# Side-chain replacements in a minibinder against a DinB-like protein

The target is a DinB-like domain-containing protein from Bacillales.

Target sequence: MDSSSIMIDLLLIKYKADQKWTRKVIEQLSEEDIIWSPTPESNSIANLIAHISGAASYWFEAAYFGAPLIEDRSNEFEGGLQMSKEQALEISNKSYDCIIQVLEMMKADPKRLLEQPYLHYPTFNSALLNNQSTILEMLLHQFRHLPSHTGQIIYIAKMRKGSLMWDRNLIQHI

Starting binder sequence: MTVEELKELFDSFAESGNFDGLEEVAEYILKEIKKNGKATDEEFMLLAAIALIISDESYRRGMMDDDDD

Computed backbone of the complex, before any changes:
């Protein structure tokens, strides 16, 4: 069909998989596993979930829906960040739901991929993206980045549990 | 650079596992799209293919803890 629609469908498949994998991992963890760090300088699963949530809010809710920017994202890297298992499930699922919702809306109107993010955030800036970047650039930047955090969550969980209970096909692909 | 040349670079870099090369192809295509104000079907398909390959490599590196973050 339309190549932009095919690209969006592929992104949707991957983000829905990330949501499912993250949920299945968290469900197997204890409260202590959520906040555990491999070293004092390493992220915990709580940190990674907060980071995914900040990215969803900053790049998807704010840039696409005009939601208020979260300017201070320092808690994403805060040592000793507290997060319950229930919070981890709610935050991660909601973050991926937001990303998925934006992609579904873009699929209905793919010409928006070449538009710039919301202009009422003139301080919107990062090392690779700014308020002159297209939505396509934002999506591809996030898609290159966010899966590594899902992988890190899985790896830390394996450090704690030794092994994880998975769907057999999922384990073989990761 | 022509679309055929980009496809040849994509094929070579994907086969050899040269992820830096794939990133360079993607950056070139994004720059051309911004310059032209539109994207061709082949440009979207190359970007999608590169994104999927890089995304899978990012998973693999995160899972192994032996790669750069």
């Amino acid at each position: 069909m339309d190549s932009s629609s095919i690209m969006i469908d592929l992104l949707l498949i991957k983000y829905k998989a990330d949501q499912k994998w993250t949920r299945k991992v968290i469900e197997q963890l204890s409260e202590e596993d959520i906040i555990w760090s491999p070293t004092p300088e390493s992220n915990s699963i709580a940190n990674l979930i907060a980071h995914i949530s900040g990215a969803a809010s900053y790049w998807f809710e704010a840039a696409y829906f005009g939601a208020p920017l979260i300017e201070d994202r320092s808690n994403e890297f805060e040592g000793g960040l507290q997060m319950s298992k229930e919070q981890a499930l709610e935050i991660s699922n909601k973050s991926y739901d937001c990303i998925i919702q934006v992609l579904e809306m873009m699929k209905a109107d793919p010409k928006r991929l070449l538009e710039q993010p919301y202009l009422h955030y003139p301080t919107f800036n990062s090392a690779l993206l700014n308020n002159q970047s297209t939505i396509l650039e934002m999506l591809l930047h996030q898609f290159r980045h966010l899966p590594s955090h899902t992988g890190q969550i899985i790896y830390i969980a394996k450090m704690r549990k030794g092994s994880l209970m998975w769907d057999r096909n999922l384990i073989q692909h990761i | 650079m022509t679309v055929e040349e980009l496809k040849e670079l994509f094929d070579s870099f994907a086969e050899s596992g040269n992820f830096d090369g794939l990133e360079e192809v993607a950056e070139y295509i994004l720059k051309e799209i911004k310059k032209n104000g539109k994207a061709t079907d082949e440009e979207f398909m190359l970007l999608a293919a590169i994104a999927l390959i890089i995304s899978d490599e990012s998973y693999r590196r995160g899972m192994m803890d032996d790669d750069d973050d």

All structures, and all gains, losses and ties in binding, are computed rather than measured.

## Along helix 3

The first design combines the binder replacements F44Q and A51I, both in helix 3. In the starting binder, F44 rests against target S3, S4, M7 and L113, and A51 meets target F143. Predicted binding goes down relative to the start, which remains the parent, the best design so far and the basis for the next.

The variant cannot be placed reliably on the target, so its contacts are unknown. Glutamine may give up useful nonpolar surface, or the branched isoleucine may crowd target F143, but the two effects cannot be separated.

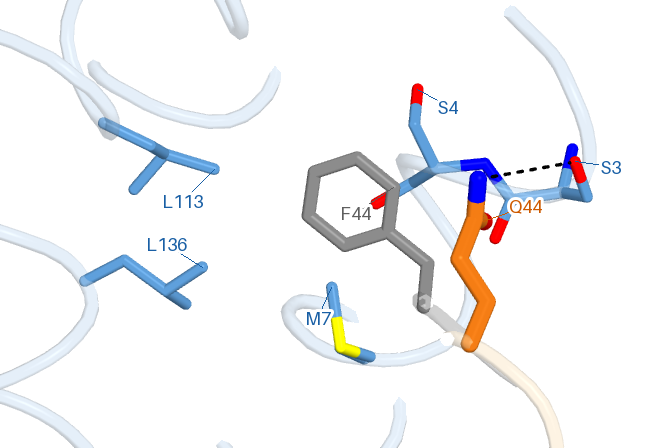
Binder F44Q near target S3, S4, M7, L113 and L136, with the old side chain in gray, the new one in orange and target residues in blue. In every panel, a dashed line is a polar contact in that particular model; a bond that most other predictions lack is treated as absent in the text.

The next design adds a hydroxyl to two binder rings through F19Y and F44Y. F19, in helix 2, has no consistent target partner, while F44 lies against target S3, S4, M7 and L113. For this variant the predicted affinity improves, and it becomes the parent.

Y44 keeps the same partners, and Y19 forms no lasting contact. The binder shifts on the target, so that its S58 gains a hydrogen bond to the backbone of target S148 and its Y59 loses one to target D18. Tyrosine plausibly suits a patch that mixes serines with nonpolar residues, although the contacts do not establish which replacement helps.

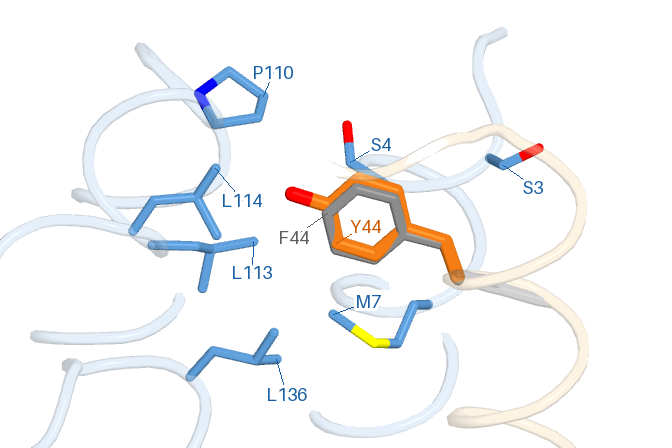
Binder F44Y with target residues including S3, S4, M7 and L113.

Y59F removes a hydroxyl farther along helix 3, where the parent's tyrosine touches target W21, P147, G151 and I154. The replacement improves predicted binding and is carried forward.

F59 retains those neighbors and adds target T150, while binder Y44 now reaches target L136. With the bond to target D18 already gone, the hydroxyl probably offers little in these largely nonpolar surroundings and is costly to shield from water.

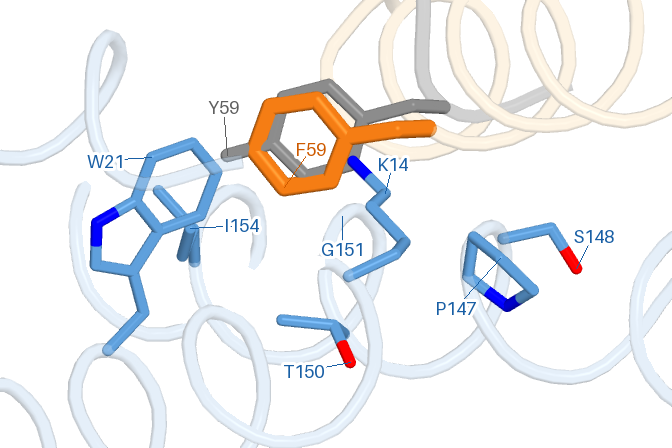
Binder Y59F with target residues including W21, P147, T150, G151 and I154.

A48L and I54L alter the middle of the helix, where binder A48 contacts target M7 and binder I54 lies against target R144. With both made, binding is expected to be greatly improved, and the pair enters the parent.

L48 spans target M7 and L10, whereas L54 keeps R144 as its partner. Binder S55 gains a hydrogen bond to the backbone of target F143, although binder Y44 and L52 lose touch with target L136 and L10, respectively. L48 may fill hydrophobic space that alanine leaves empty, and leucine generally suits a helix better than isoleucine. Either or both could account for the gain.

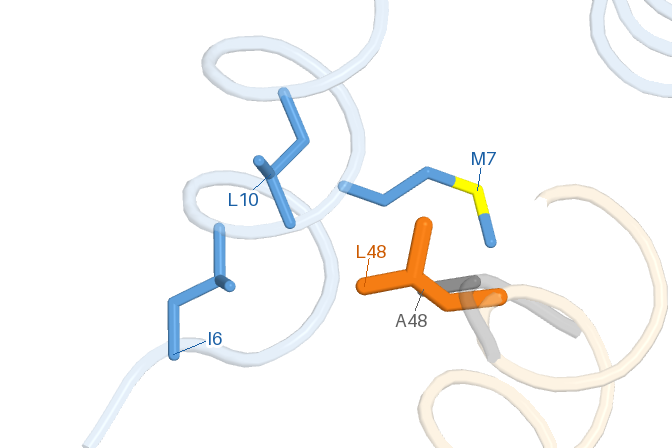
Binder A48L beside target I6, M7 and L10.

## Helix 2, the loops and neighboring positions

N18D puts a negative charge in a binder loop, at an asparagine with no persistent target contact. For N18D, computed binding is essentially steady, and the parent is kept. The aspartate also finds no partner, which probably explains why the charge matters little.

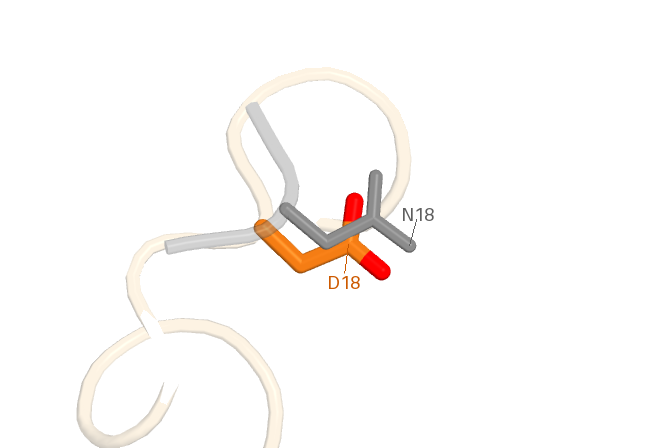
Binder N18D, with no target residue near enough to be drawn.

E23Q and D65G each remove a negative charge from the binder. E23, in helix 2, forms a salt bridge with target R144, and D65, in the C-terminal tail, has no regular contact. Modelled affinity for the target is improved, making this design the parent.

Q23 still lies against target R144, with a hydrogen bond in place of the salt bridge, and G65 grazes target Y155. Binder K34 gains a hydrogen bond to the backbone of target Q132, and binder S58 settles against target S148. A neutral partner thus appears sufficient for R144, and glycine may let the acidic tail lie more comfortably, but neither replacement is tested alone.

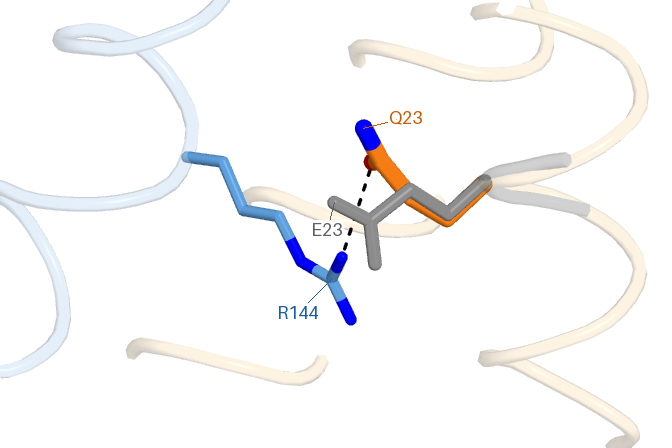
Binder E23Q beside target R144.

Y19H is next paired with L47F. Binder Y19 only brushes target R144 in the parent, while L47, in helix 3, sits against target L140. Predicted binding falls far below that of the parent, and both replacements are dropped.

No dependable bound arrangement emerges. A rigid phenyl ring may fit poorly where leucine meets target L140, though histidine at position 19 could also disturb the binder.

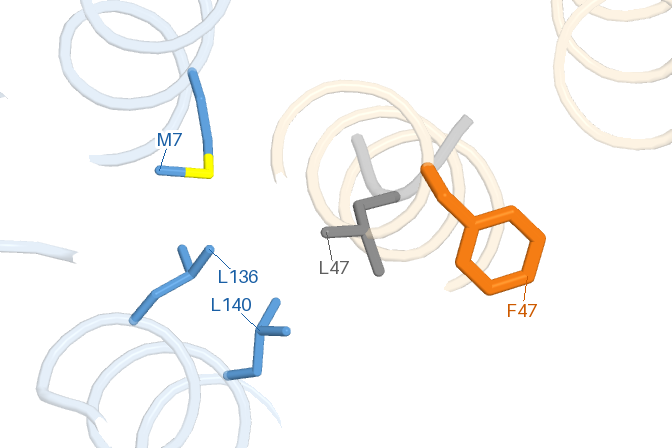
Binder L47F near target M7, L136 and L140.

K34R and D56K change two charged binder positions. K34, in helix 2, forms a salt bridge with target E137, touches T134 and donates a hydrogen bond to the Q132 backbone. D56, in helix 3, no longer holds its original salt bridge to target K14. For this variant the predicted affinity holds about steady, so the parent stays.

R34 preserves the salt bridge and touches target Q132 and T134, without the backbone hydrogen bond. K56 has no stable partner. Arginine seems an adequate substitute for lysine, and the charge reversal apparently falls outside the working interface.

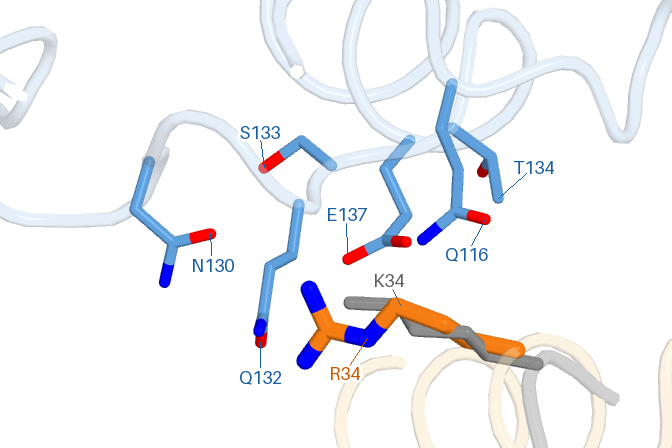
Binder K34R with target residues including Q132, T134 and E137.

## Helix 3 and the C-terminal tail

A51G and F59L shrink two side chains in helix 3. Binder A51 meets target F143, and binder F59 lies among target P147, T150, G151, I154 and I174. The pair sharply weakens predicted binding and is not retained.

G51 scarcely reaches target F143, and L59 loses target G151 and I154 while picking up W21. Binder D56 regains its salt bridge with target K14, but binder I33, K34 and D66 lose their links to target L114, E137 and Q152, respectively. Reduced nonpolar contact, together with glycine's tendency to loosen helices, may unsettle the wider interface.

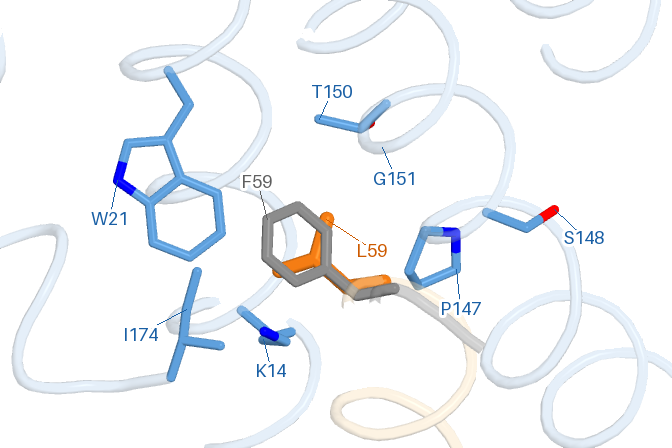
Binder F59L with target residues including W21, P147, T150, G151 and I174.

D67F places an aromatic ring in the binder's tail, where the aspartate makes only glancing contact with target Q152. With this replacement, binding is expected to be largely untouched, and the parent is unchanged.

F67 lies against target Q152, Y155 and I156, but the hydrogen bond between the backbones of binder G62 and target Q152 disappears. The gain and loss may cancel, or contacts from a flexible tail may be worth little.

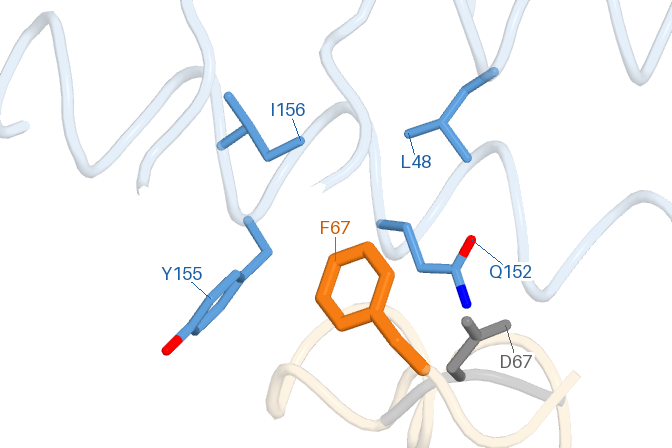
Binder D67F near the target's L48, Q152, Y155 and I156.

Another design combines D67F with S58A. In the parent, D67 skims target Q152, while S58 in helix 3 touches target S148 and hydrogen-bonds to the backbone of target R144. For this pair, computed binding stays roughly level, and neither replacement is adopted.

A58 contacts target R144 and S148, and binder L52 reaches target K14. F67 makes the same contacts as before, and the G62 backbone bond is again lost. Since D67F alone is also neutral, the serine hydroxyl appears dispensable when a small, helix-favoring residue takes its place.

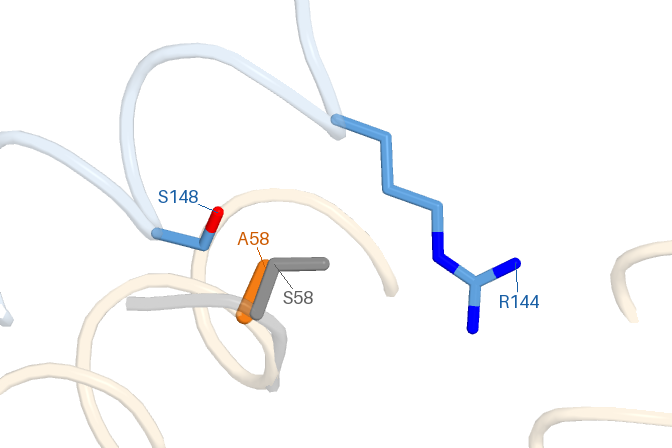
Binder S58A beside target R144 and S148.

S58P and F59W change adjacent binder residues. S58 bonds to the backbone of target R144, and F59 covers target P147, T150, G151, I154 and I174. Modelled affinity is much worse, and the parent stands.

The variant's position on the target is too uncertain to assign contacts. Proline lacks the amide hydrogen needed within a helix, and tryptophan may be too large for a site that accommodates phenylalanine or tyrosine. Either could be responsible.

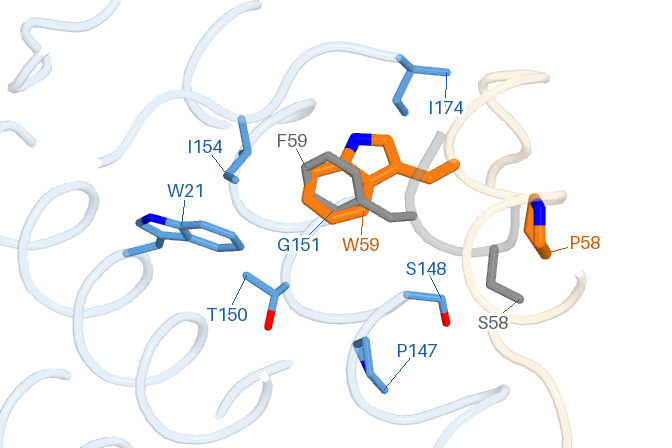
Binder S58P and F59W with target residues including W21, P147, S148, T150 and I154.

G62N and M63L lie at the end of helix 3. Binder G62 shares a backbone hydrogen bond with target Q152, and binder M63 rests on target G151 and I154. Predicted binding drops steeply relative to the parent, so the design is set aside.

No trustworthy model of the complex results. The close backbone approach may depend on glycine's lack of a side chain, and branched leucine may not follow the surface as flexible methionine does.

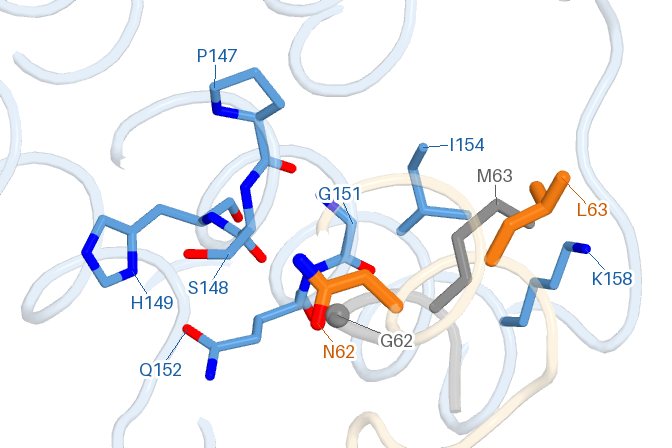
Binder G62N and M63L, superimposed on the parent's bound position, with target residues including G151, Q152 and I154.

## Helix 2 and the start of helix 3

D41E and L47F enlarge two binder side chains early in helix 3. D41 touches and hydrogen-bonds to target S3, and L47 contacts target L140. For this variant the predicted affinity declines severely, and the parent is retained.

The binder again has no well-defined placement. Both designs containing L47F fare much worse than their parent, which suggests crowding near target L140. Each carries another replacement, however, and the longer glutamate could also disrupt the bond to target S3.

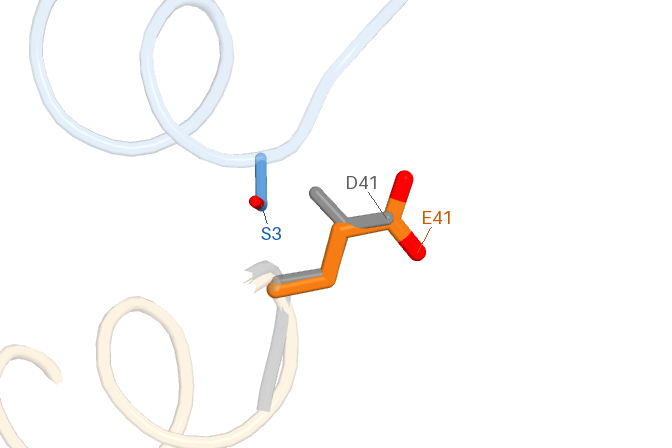
Binder D41E, superimposed on the parent's bound position, beside target S3.

Y19F and K34R both fall in binder helix 2. Y19 lightly contacts target R144, while K34 engages target Q132, T134 and E137. The pair has little effect on predicted binding and is not carried forward.

F19 remains at the fringe of target R144. R34 keeps the salt bridge to target E137 and touches Q132, and binder E57 gains a salt bridge to target R144. Tolerance of phenylalanine at position 19 hints that F44Y mattered more in the earlier tyrosine pair, though the background now differs.

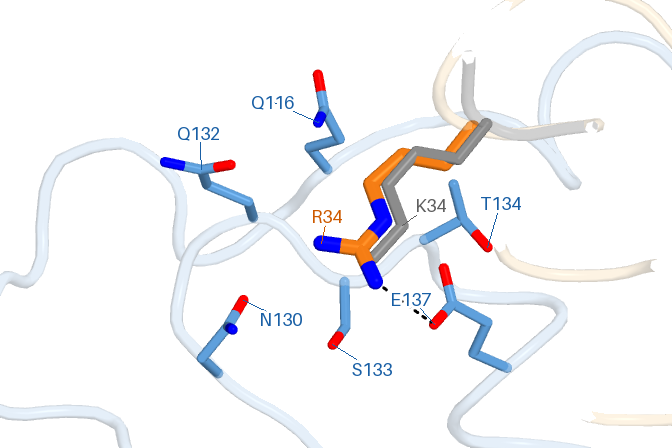
Binder K34R shown with target Q116, N130, Q132, S133, T134 and E137.

## The whole interface

The best design overall carries F19Y, E23Q, F44Y, A48L, I54L, Y59F and D65G. It is predicted to bind far better than the start, and its interface is modelled with confidence.

Final binder sequence: MTVEELKELFDSFAESGNYDGLQEVAEYILKEIKKNGKATDEEYMLLLAIALILSDESFRRGMMGDDDD

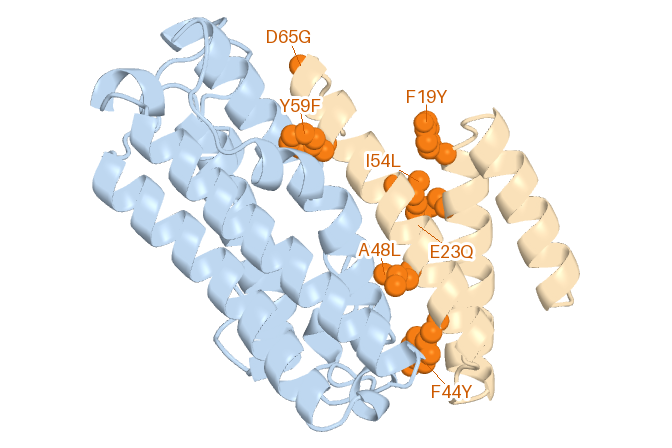
The final complex, with the target in pale blue, the binder in pale orange and side chains that differ from the start as orange spheres.

The predictions favor a largely nonpolar face along binder helix 3. It has an aromatic residue at position 44 against target S3, S4, M7 and L113, and leucines at 47, 48 and 54 against target L140, the M7 and L10 pair, and R144, respectively. Alanine at 51 faces target F143, and a small serine or alanine suits 58. Phenylalanine at 59, on the target surface around P147 and I154, is the only gain traced to a single replacement.

Around this face, the favored binder has glutamine at 23 for target R144, lysine or arginine at 34 for target E137, and aspartate at 41 for target S3. It keeps G62 and M63 near target G151 and Q152, followed by glycine at 65. Charge changes at binder positions 18 and 56 and an aromatic ring at 67 bring no predicted benefit.

The predictions disfavor designs that trade away the aromatic rings at binder positions 44 or 59, enlarge 41, 47 or 59, resize A51, put proline at 58, or alter G62 and M63. All of these cautions come from paired replacements, so the cost of each individual change remains uncertain.